Designing an antibody Fv against TolA

The target was the cell envelope integrity inner membrane protein TolA: MNRKVYLLAATLLIGCQGNDQQSQKQKQEFRVVNSWANDFINAVMGDFSDINEYAGRSCTIRVHQPKGSHKITGMRVVEGDTRLCIAATKAIQAASDKGVLPLTPGPVGEEFPLDINP

The starting Fv, numbered sequentially along each chain, was: VH: EVQLVESGGGVVQPGRSLRLSCAASGFTFSSYAMHWVRQAPGKGPEWVAVIYGDGDEKHSADSVKGRFTISRDNSFNTLYLQMNSLGPEDTAVYYCARDKEEDDWFFIPGVFDFWGQGTLVTVSS VL: QSVLTQPPSVSGAPGQRVTISCTGSSSNNLADLYVHWYQQLPGRAPKLLIFDNNKRPSGVPDRFSGSKSGTSASLAITGLQTEDEAYYYCQSNGDSVNRFVFGGGTKVTVL

Co-folded model of the target and the binder:
């Protein structure tokens, strides 16, 4: 069973071609975003011990986190299984309250989607 | 200041159709998910359908799926319920209800913070 | 047959406390869900009374309070007044099809 939470950053939707500097910049930004996404997921999982009870369900939450802050200022459930979504918002809030969420990197906006698919 | 005014109810024979309307005012209609909720005589409310602010996402209860269609016109601040193939089990007061969900940031959908006064639908032979 | 179970009636004298329970079924229990409460005065539409288990909207007196423990939710009315005579409904989320579900209602009678 995969405990994967997928994080999509809207700031990486730029389609660029044929430029070696642009391609290398996009590769670097992709690595930065993936590393940050893994750190974010790990921070949230620290307060989500019962996530396996939601296997096969999904939830999409839009999160707002100001640049330079380890804390969020808001969440909005977009869609998904209501029980998972409630549990996920509690886990994210707990991580935020503890100040353990990573800072958002430059390529990621202050509002980003978090896809949770245990 | 929030107002929700339902209309279009009446007495109809089984198998017929009705279209309900709900005129909204006093808030930014397009920012809110809107619901129809019905209440049969002597019973508790029953959720019927939801449509989200952009109008593209909508869901309905199993009891009305395929027969009822929720829609909205954000330019006229109006919510609709098209009811087809009506039966006696559809007899109820139909309420337009606003989901408390806003563009504000702390929402789990499904809190009905304002209700209209309802419109009565009677399905009778 | 309501998805959420409430007692059909409760009663109390003015000034007393009454409570109304709300429980889900085994297939839709209230654990890890938010529960909301509505007051329906005779001949009127329901009005939101309590949301997210225990939060009061602006304008709702603090003699109304909500709580949830495990699979059971409760609405309490303290300092019962004659105008509190009404039906009270609990409501929560359901499943992916029947997304929002209500109790059958409790009539509060003020003696």

All structures and outcomes here are computer predictions, and none has been confirmed by experiment.

1. The first step combined N to H at light position 93 with D to Q at light position 95. Light N93 rested against target T82, while light D95 had no lasting contact. The pair improved predicted binding and became the current lead. The pose shifted: light H93 stayed against target T82, and the backbones of light G94, Q95 and S96 formed hydrogen bonds to that threonine. Heavy Y52 reached target R76, while heavy W105 left target R76 and E111. The new bonds probably helped, though neither replacement could be credited alone.

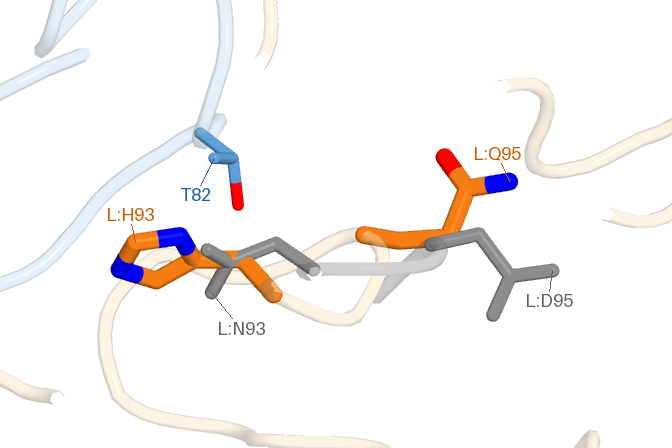
Light N to H at position 93 and D to Q at position 95, with old side chains in gray, new ones in orange and target T82 in blue. The close-ups each come from a single predicted structure, whose polar contacts are dashed; the description keeps to bonds found in a majority of the models.

2. Next came V to A at light position 97. The valine nestled among target V77, E79 and C85, and its backbone hydrogen-bonded to target G80 and T82. Predicted affinity stood far below that of the current lead. The variant could not be placed reliably on the target. Alanine was probably too small to fill the space that valine occupied.

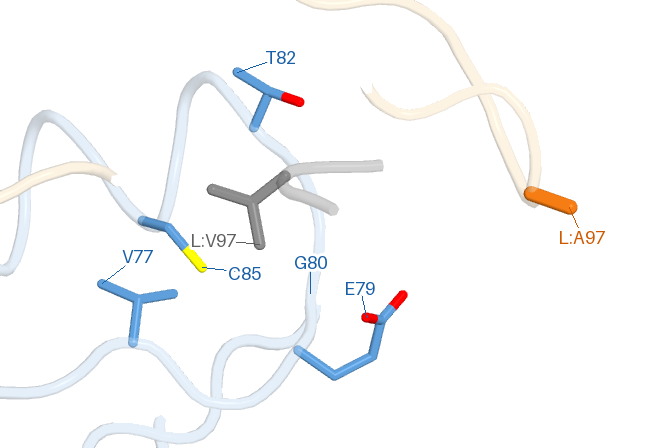
Light V to A at position 97, laid onto the earlier design's pose, with target V77, E79, G80, T82 and C85.

3. Heavy D54, which only grazed target R76, was the site of the next replacement, D to K at position 54. Introducing lysine lowered modelled binding. The new side chain found no lasting partner. A likely reason was the charge reversal, since a positive lysine is a poorer neighbor for arginine than a negative aspartate.

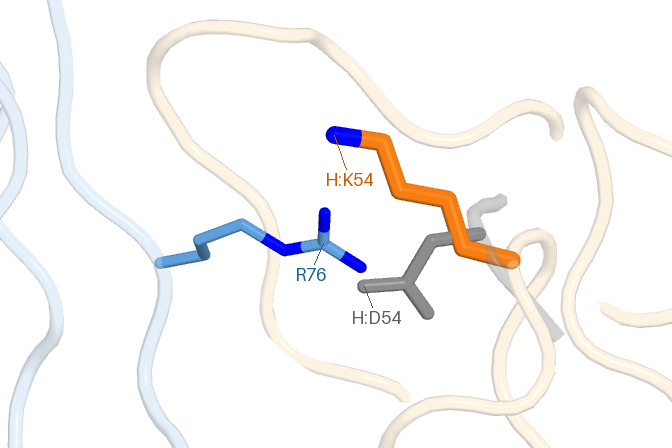
Heavy D to K at position 54, with target R76.

4. This step paired Y to W at heavy position 52 with V to P at light position 97. Heavy Y52 lay against target R76 and hydrogen-bonded to the backbone of target V77, and light V97 sat as in step 2. Together they greatly worsened predicted binding. Heavy W52 met target V78, light P97 held no stable contact, and light G94 and Q95 lost their bonds to target T82. Proline, which is rigid and lacks a backbone NH, may have disrupted the loop, but the tryptophan could also have contributed.

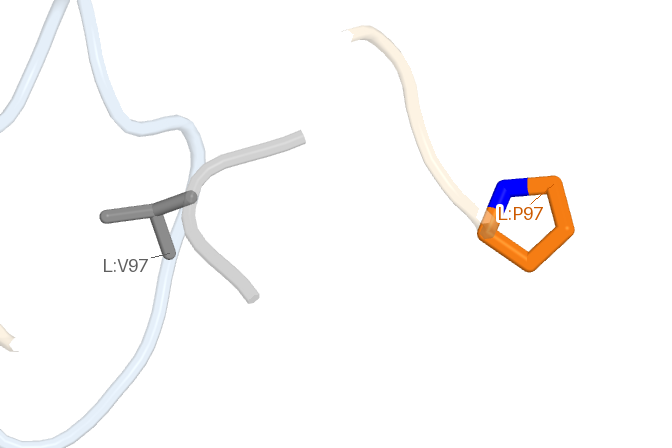
Light V to P at position 97, with the old binder laid onto the new pose and no target residue near enough to draw.

5. The replacement L to Y at light position 33 changed a CDR-L1 residue that leaned on target T82 and R83. Computed affinity ended up far below the current lead's. No dependable pose emerged, so the idea that the larger ring crowded the target helix remained a guess.

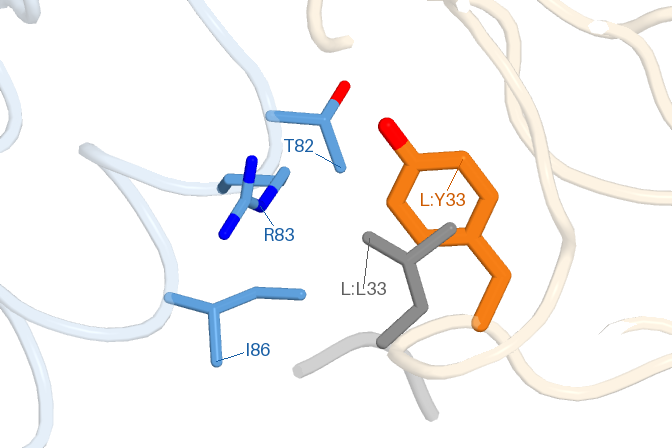
Light L to Y at position 33, with target T82, R83 and I86.

6. The same leucine, beside target T82 and R83, then underwent L to D at light position 33. Introducing aspartate left predicted binding about the same, and the leucine was kept. Light D33 touched target T82 and I86, light D32 gained a salt bridge with target R83, and light S96 bonded to the backbone of target G80. Meanwhile, light N29 and N98 lost their hydrogen bonds to the target. The gains and losses may have cancelled.

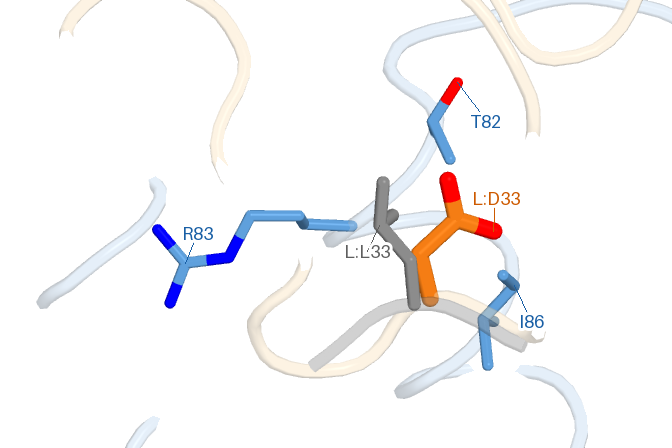
Light L to D at position 33, with target T82, R83 and I86.

7. The next replacement, R to D at light position 99, reversed the charge of a CDR-L3 residue with no persistent target contact. It improved predicted binding and joined the current lead. The aspartate made no persistent contact either, so direct contacts did not explain the gain. Longer-range electrostatics or an effect on loop shape might have been responsible.

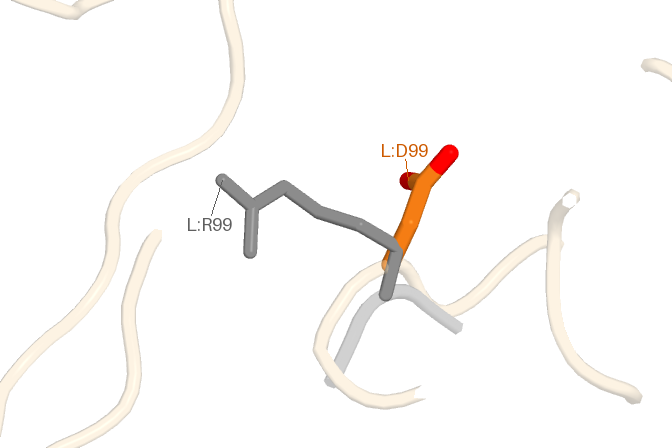
Light R to D at position 99, with no target residue near enough to draw.

8. With E to D at heavy position 57, a side chain that formed a salt bridge with target R76 became shorter. Expected affinity stood level with that of the current lead, which stayed unchanged. Heavy D57 merely brushed target V78, and heavy Y52 no longer lay against target R76. The salt bridge apparently contributed little.

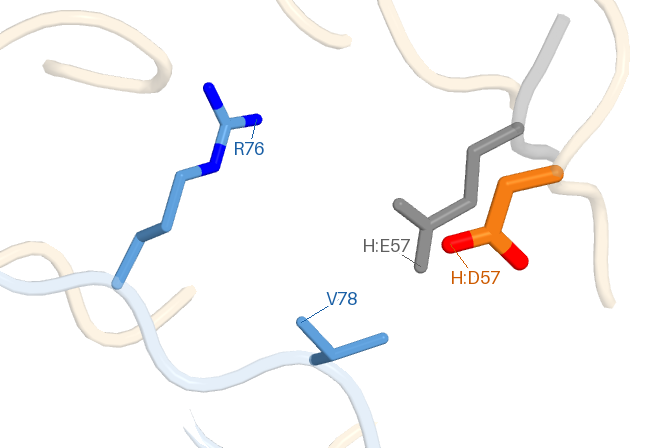
Heavy E to D at position 57, with target R76 and V78.

9. The replacement V to L at light position 97 enlarged a side chain then surrounded by target V77, E79, T82 and C85. Introducing leucine sharply lowered predicted binding. Its backbone hydrogen bonds survived, as did its contacts with target V77 and E79, but it no longer fitted against target T82 and C85. Taken with the alanine result, this suggested a site closely matched to valine's size and branching.

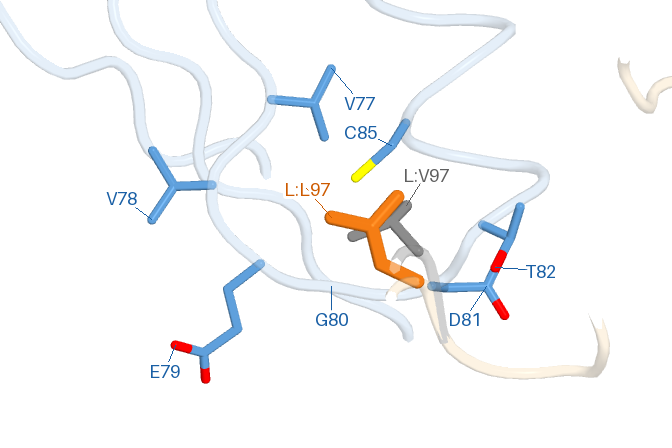
Light V to L at position 97, with target V77 through T82 and C85.

10. Light N29 hydrogen-bonded through its backbone to target R83 before the replacement N to P at position 29. The change left modelled binding essentially alone and was not adopted. Proline kept the bond, which suggested that the main chain mattered more here than the side chain.

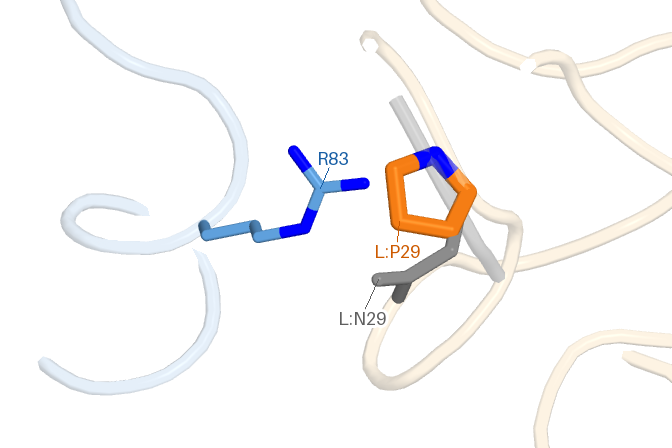
Light N to P at position 29, with target R83.

11. In N to A at light position 98, the outgoing side chain had hydrogen-bonded to the backbone of target V78. Predicted affinity was about level with the current lead's, and the asparagine stayed. Alanine only skimmed target V78, and the heavy chain's contacts rearranged. Heavy D54 took over the salt bridge to target R76 from heavy E57, heavy Y52 bonded to the backbone of target V77, and heavy W105 and I108 lost some contact. The new interactions may have offset the losses.

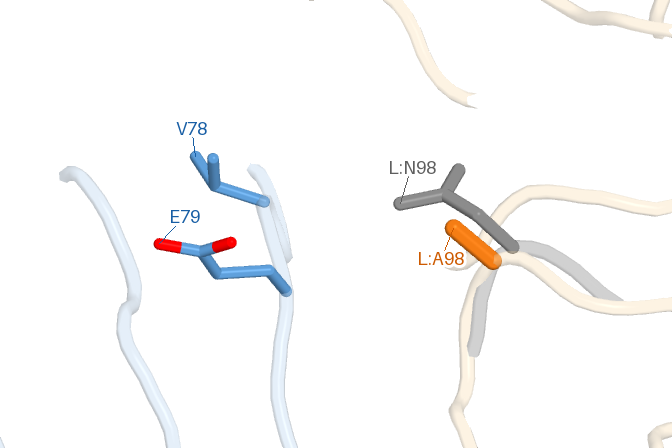
Light N to A at position 98, with target V78 and E79.

12. The step N to S at light position 98 put a shorter polar group in place of the amide that reached target V78. Introducing serine lowered computed binding. It scarcely met target V78, and nothing was gained elsewhere. Its hydroxyl probably could not reach far enough to preserve the hydrogen bond.

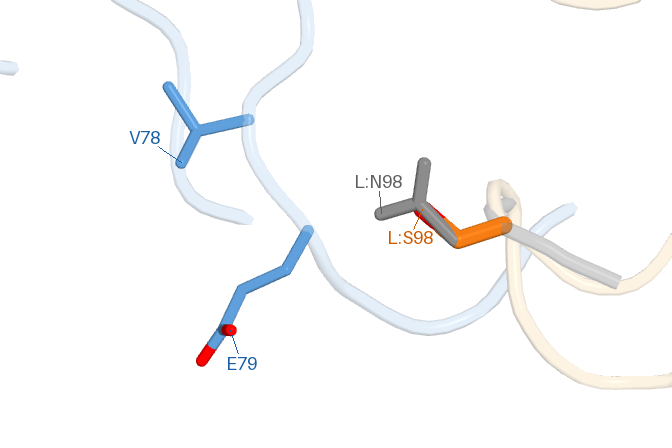
Light N to S at position 98, with target V78 and E79.

13. Next was Y to W at light position 34, where the tyrosine ring sat against target I86. This made predicted binding much worse. Tryptophan still touched target I86, so the contacts offered no explanation. Its extra bulk or the missing hydroxyl may have been to blame.

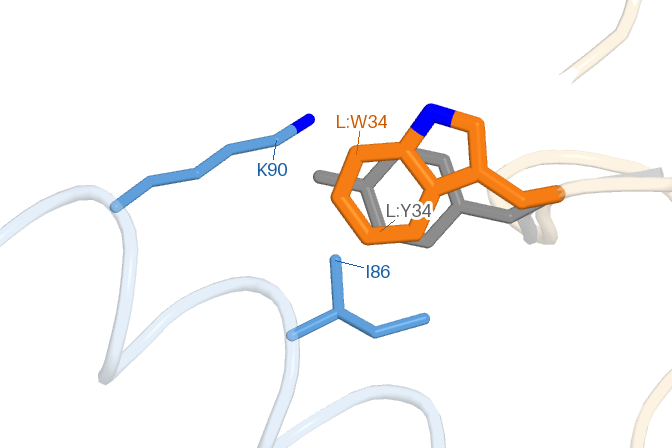
Light Y to W at position 34, with target I86 and K90.

14. The replacement I to W at heavy position 108 enlarged a CDR-H3 residue lying against target V77 and I86. Modelled affinity stood level with that of the current lead, so isoleucine remained. Tryptophan kept those partners and added target C85, and light S96 bonded to the backbone of target G80. However, heavy Y52, light L33 and light Y34 lost contact with target R76, T82 and I86, respectively. The ring seemed to fit at its neighbors' expense.

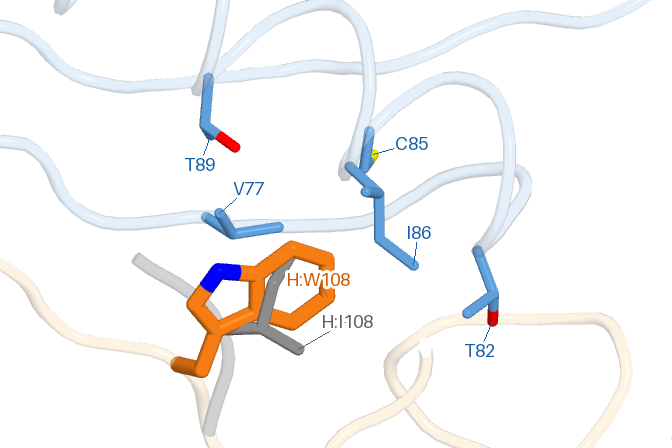
Heavy I to W at position 108, with target V77, T82, C85, I86 and T89.

15. With N to G at light position 98, the side chain bonded to target V78 was removed entirely. Introducing glycine reduced predicted binding. It had no stable contact, and heavy Y52, D54 and E57 rearranged as they had with alanine. This time, though, light L33 and V97 also lost their close fit against target T82. Glycine's flexibility may have loosened the loop.

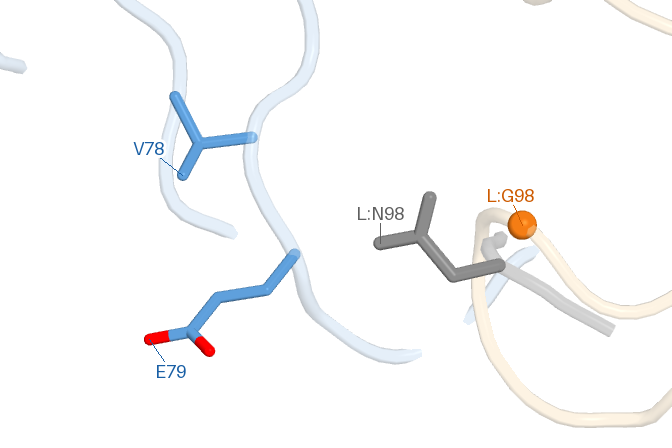
Light N to G at position 98, with target V78 and E79.

16. The replacement F to L at heavy position 106 changed a residue that rested on target R76 and paired its backbone with that of target M75. It improved predicted binding and was carried forward. Leucine settled against target M75 and T89. Heavy Y52 and E57 lost their hold on target R76, heavy E57 came near the like-charged target E79, and heavy I108 left target I86. A better fit between the target's strand and helix plausibly outweighed these costs.

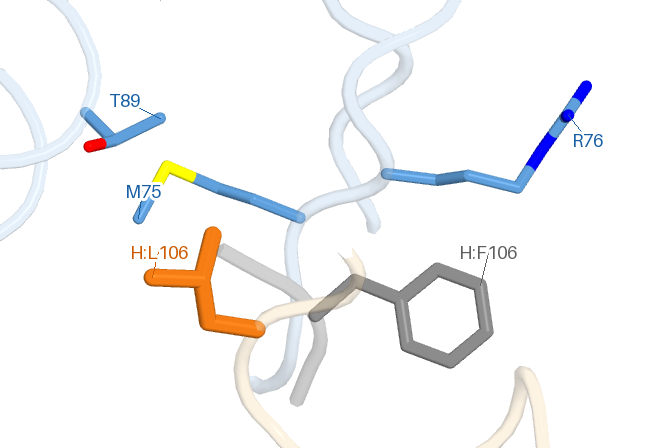
Heavy F to L at position 106, with target M75, R76 and T89.

The best design overall carried light H93, Q95 and D99 together with heavy L106. It had a confidently modelled interface and was predicted to bind far better than the starting Fv.

Its sequence was: VH: EVQLVESGGGVVQPGRSLRLSCAASGFTFSSYAMHWVRQAPGKGPEWVAVIYGDGDEKHSADSVKGRFTISRDNSFNTLYLQMNSLGPEDTAVYYCARDKEEDDWLFIPGVFDFWGQGTLVTVSS VL: QSVLTQPPSVSGAPGQRVTISCTGSSSNNLADLYVHWYQQLPGRAPKLLIFDNNKRPSGVPDRFSGSKSGTSASLAITGLQTEDEAYYYCQSHGQSVNDFVFGGGTKVTVL

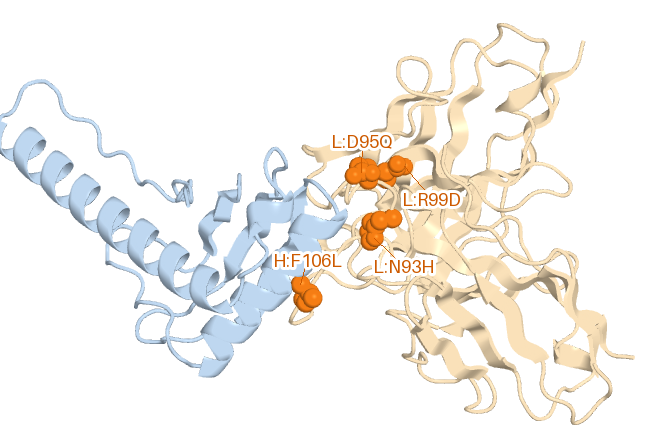
The whole final complex, with the target in pale blue, the binder in pale orange and side chains that differ from the start as orange spheres.

The predictions favored a binder that gripped both the target's strand around M75 to E79 and its helix beginning at T82. In the light chain, the backbone of positions 94 to 97 hydrogen-bonded to target T82, in a loop carrying the jointly introduced H93 and Q95. Light position 97 needed the compact, branched valine. Asparagine suited light position 98, although alanine was tolerated, and aspartate was preferred to arginine at light position 99. Along the helix, the predictions favored tyrosine at light position 34 and a modestly sized leucine or aspartate at light position 33.

In the final heavy chain, W105 and F107 held the target's strand through backbone hydrogen bonds at target M75 and V77. Between them, heavy position 106 did better with aliphatic leucine than with phenylalanine, while heavy position 108 accepted either hydrophobic residue tried. The salt bridge to target R76 appeared dispensable.

The predictions argued most strongly against resizing light V97, placing tyrosine at light position 33 or placing tryptophan at light position 34. They also disfavored serine or glycine at light position 98 and a positive lysine at heavy position 54, near target R76.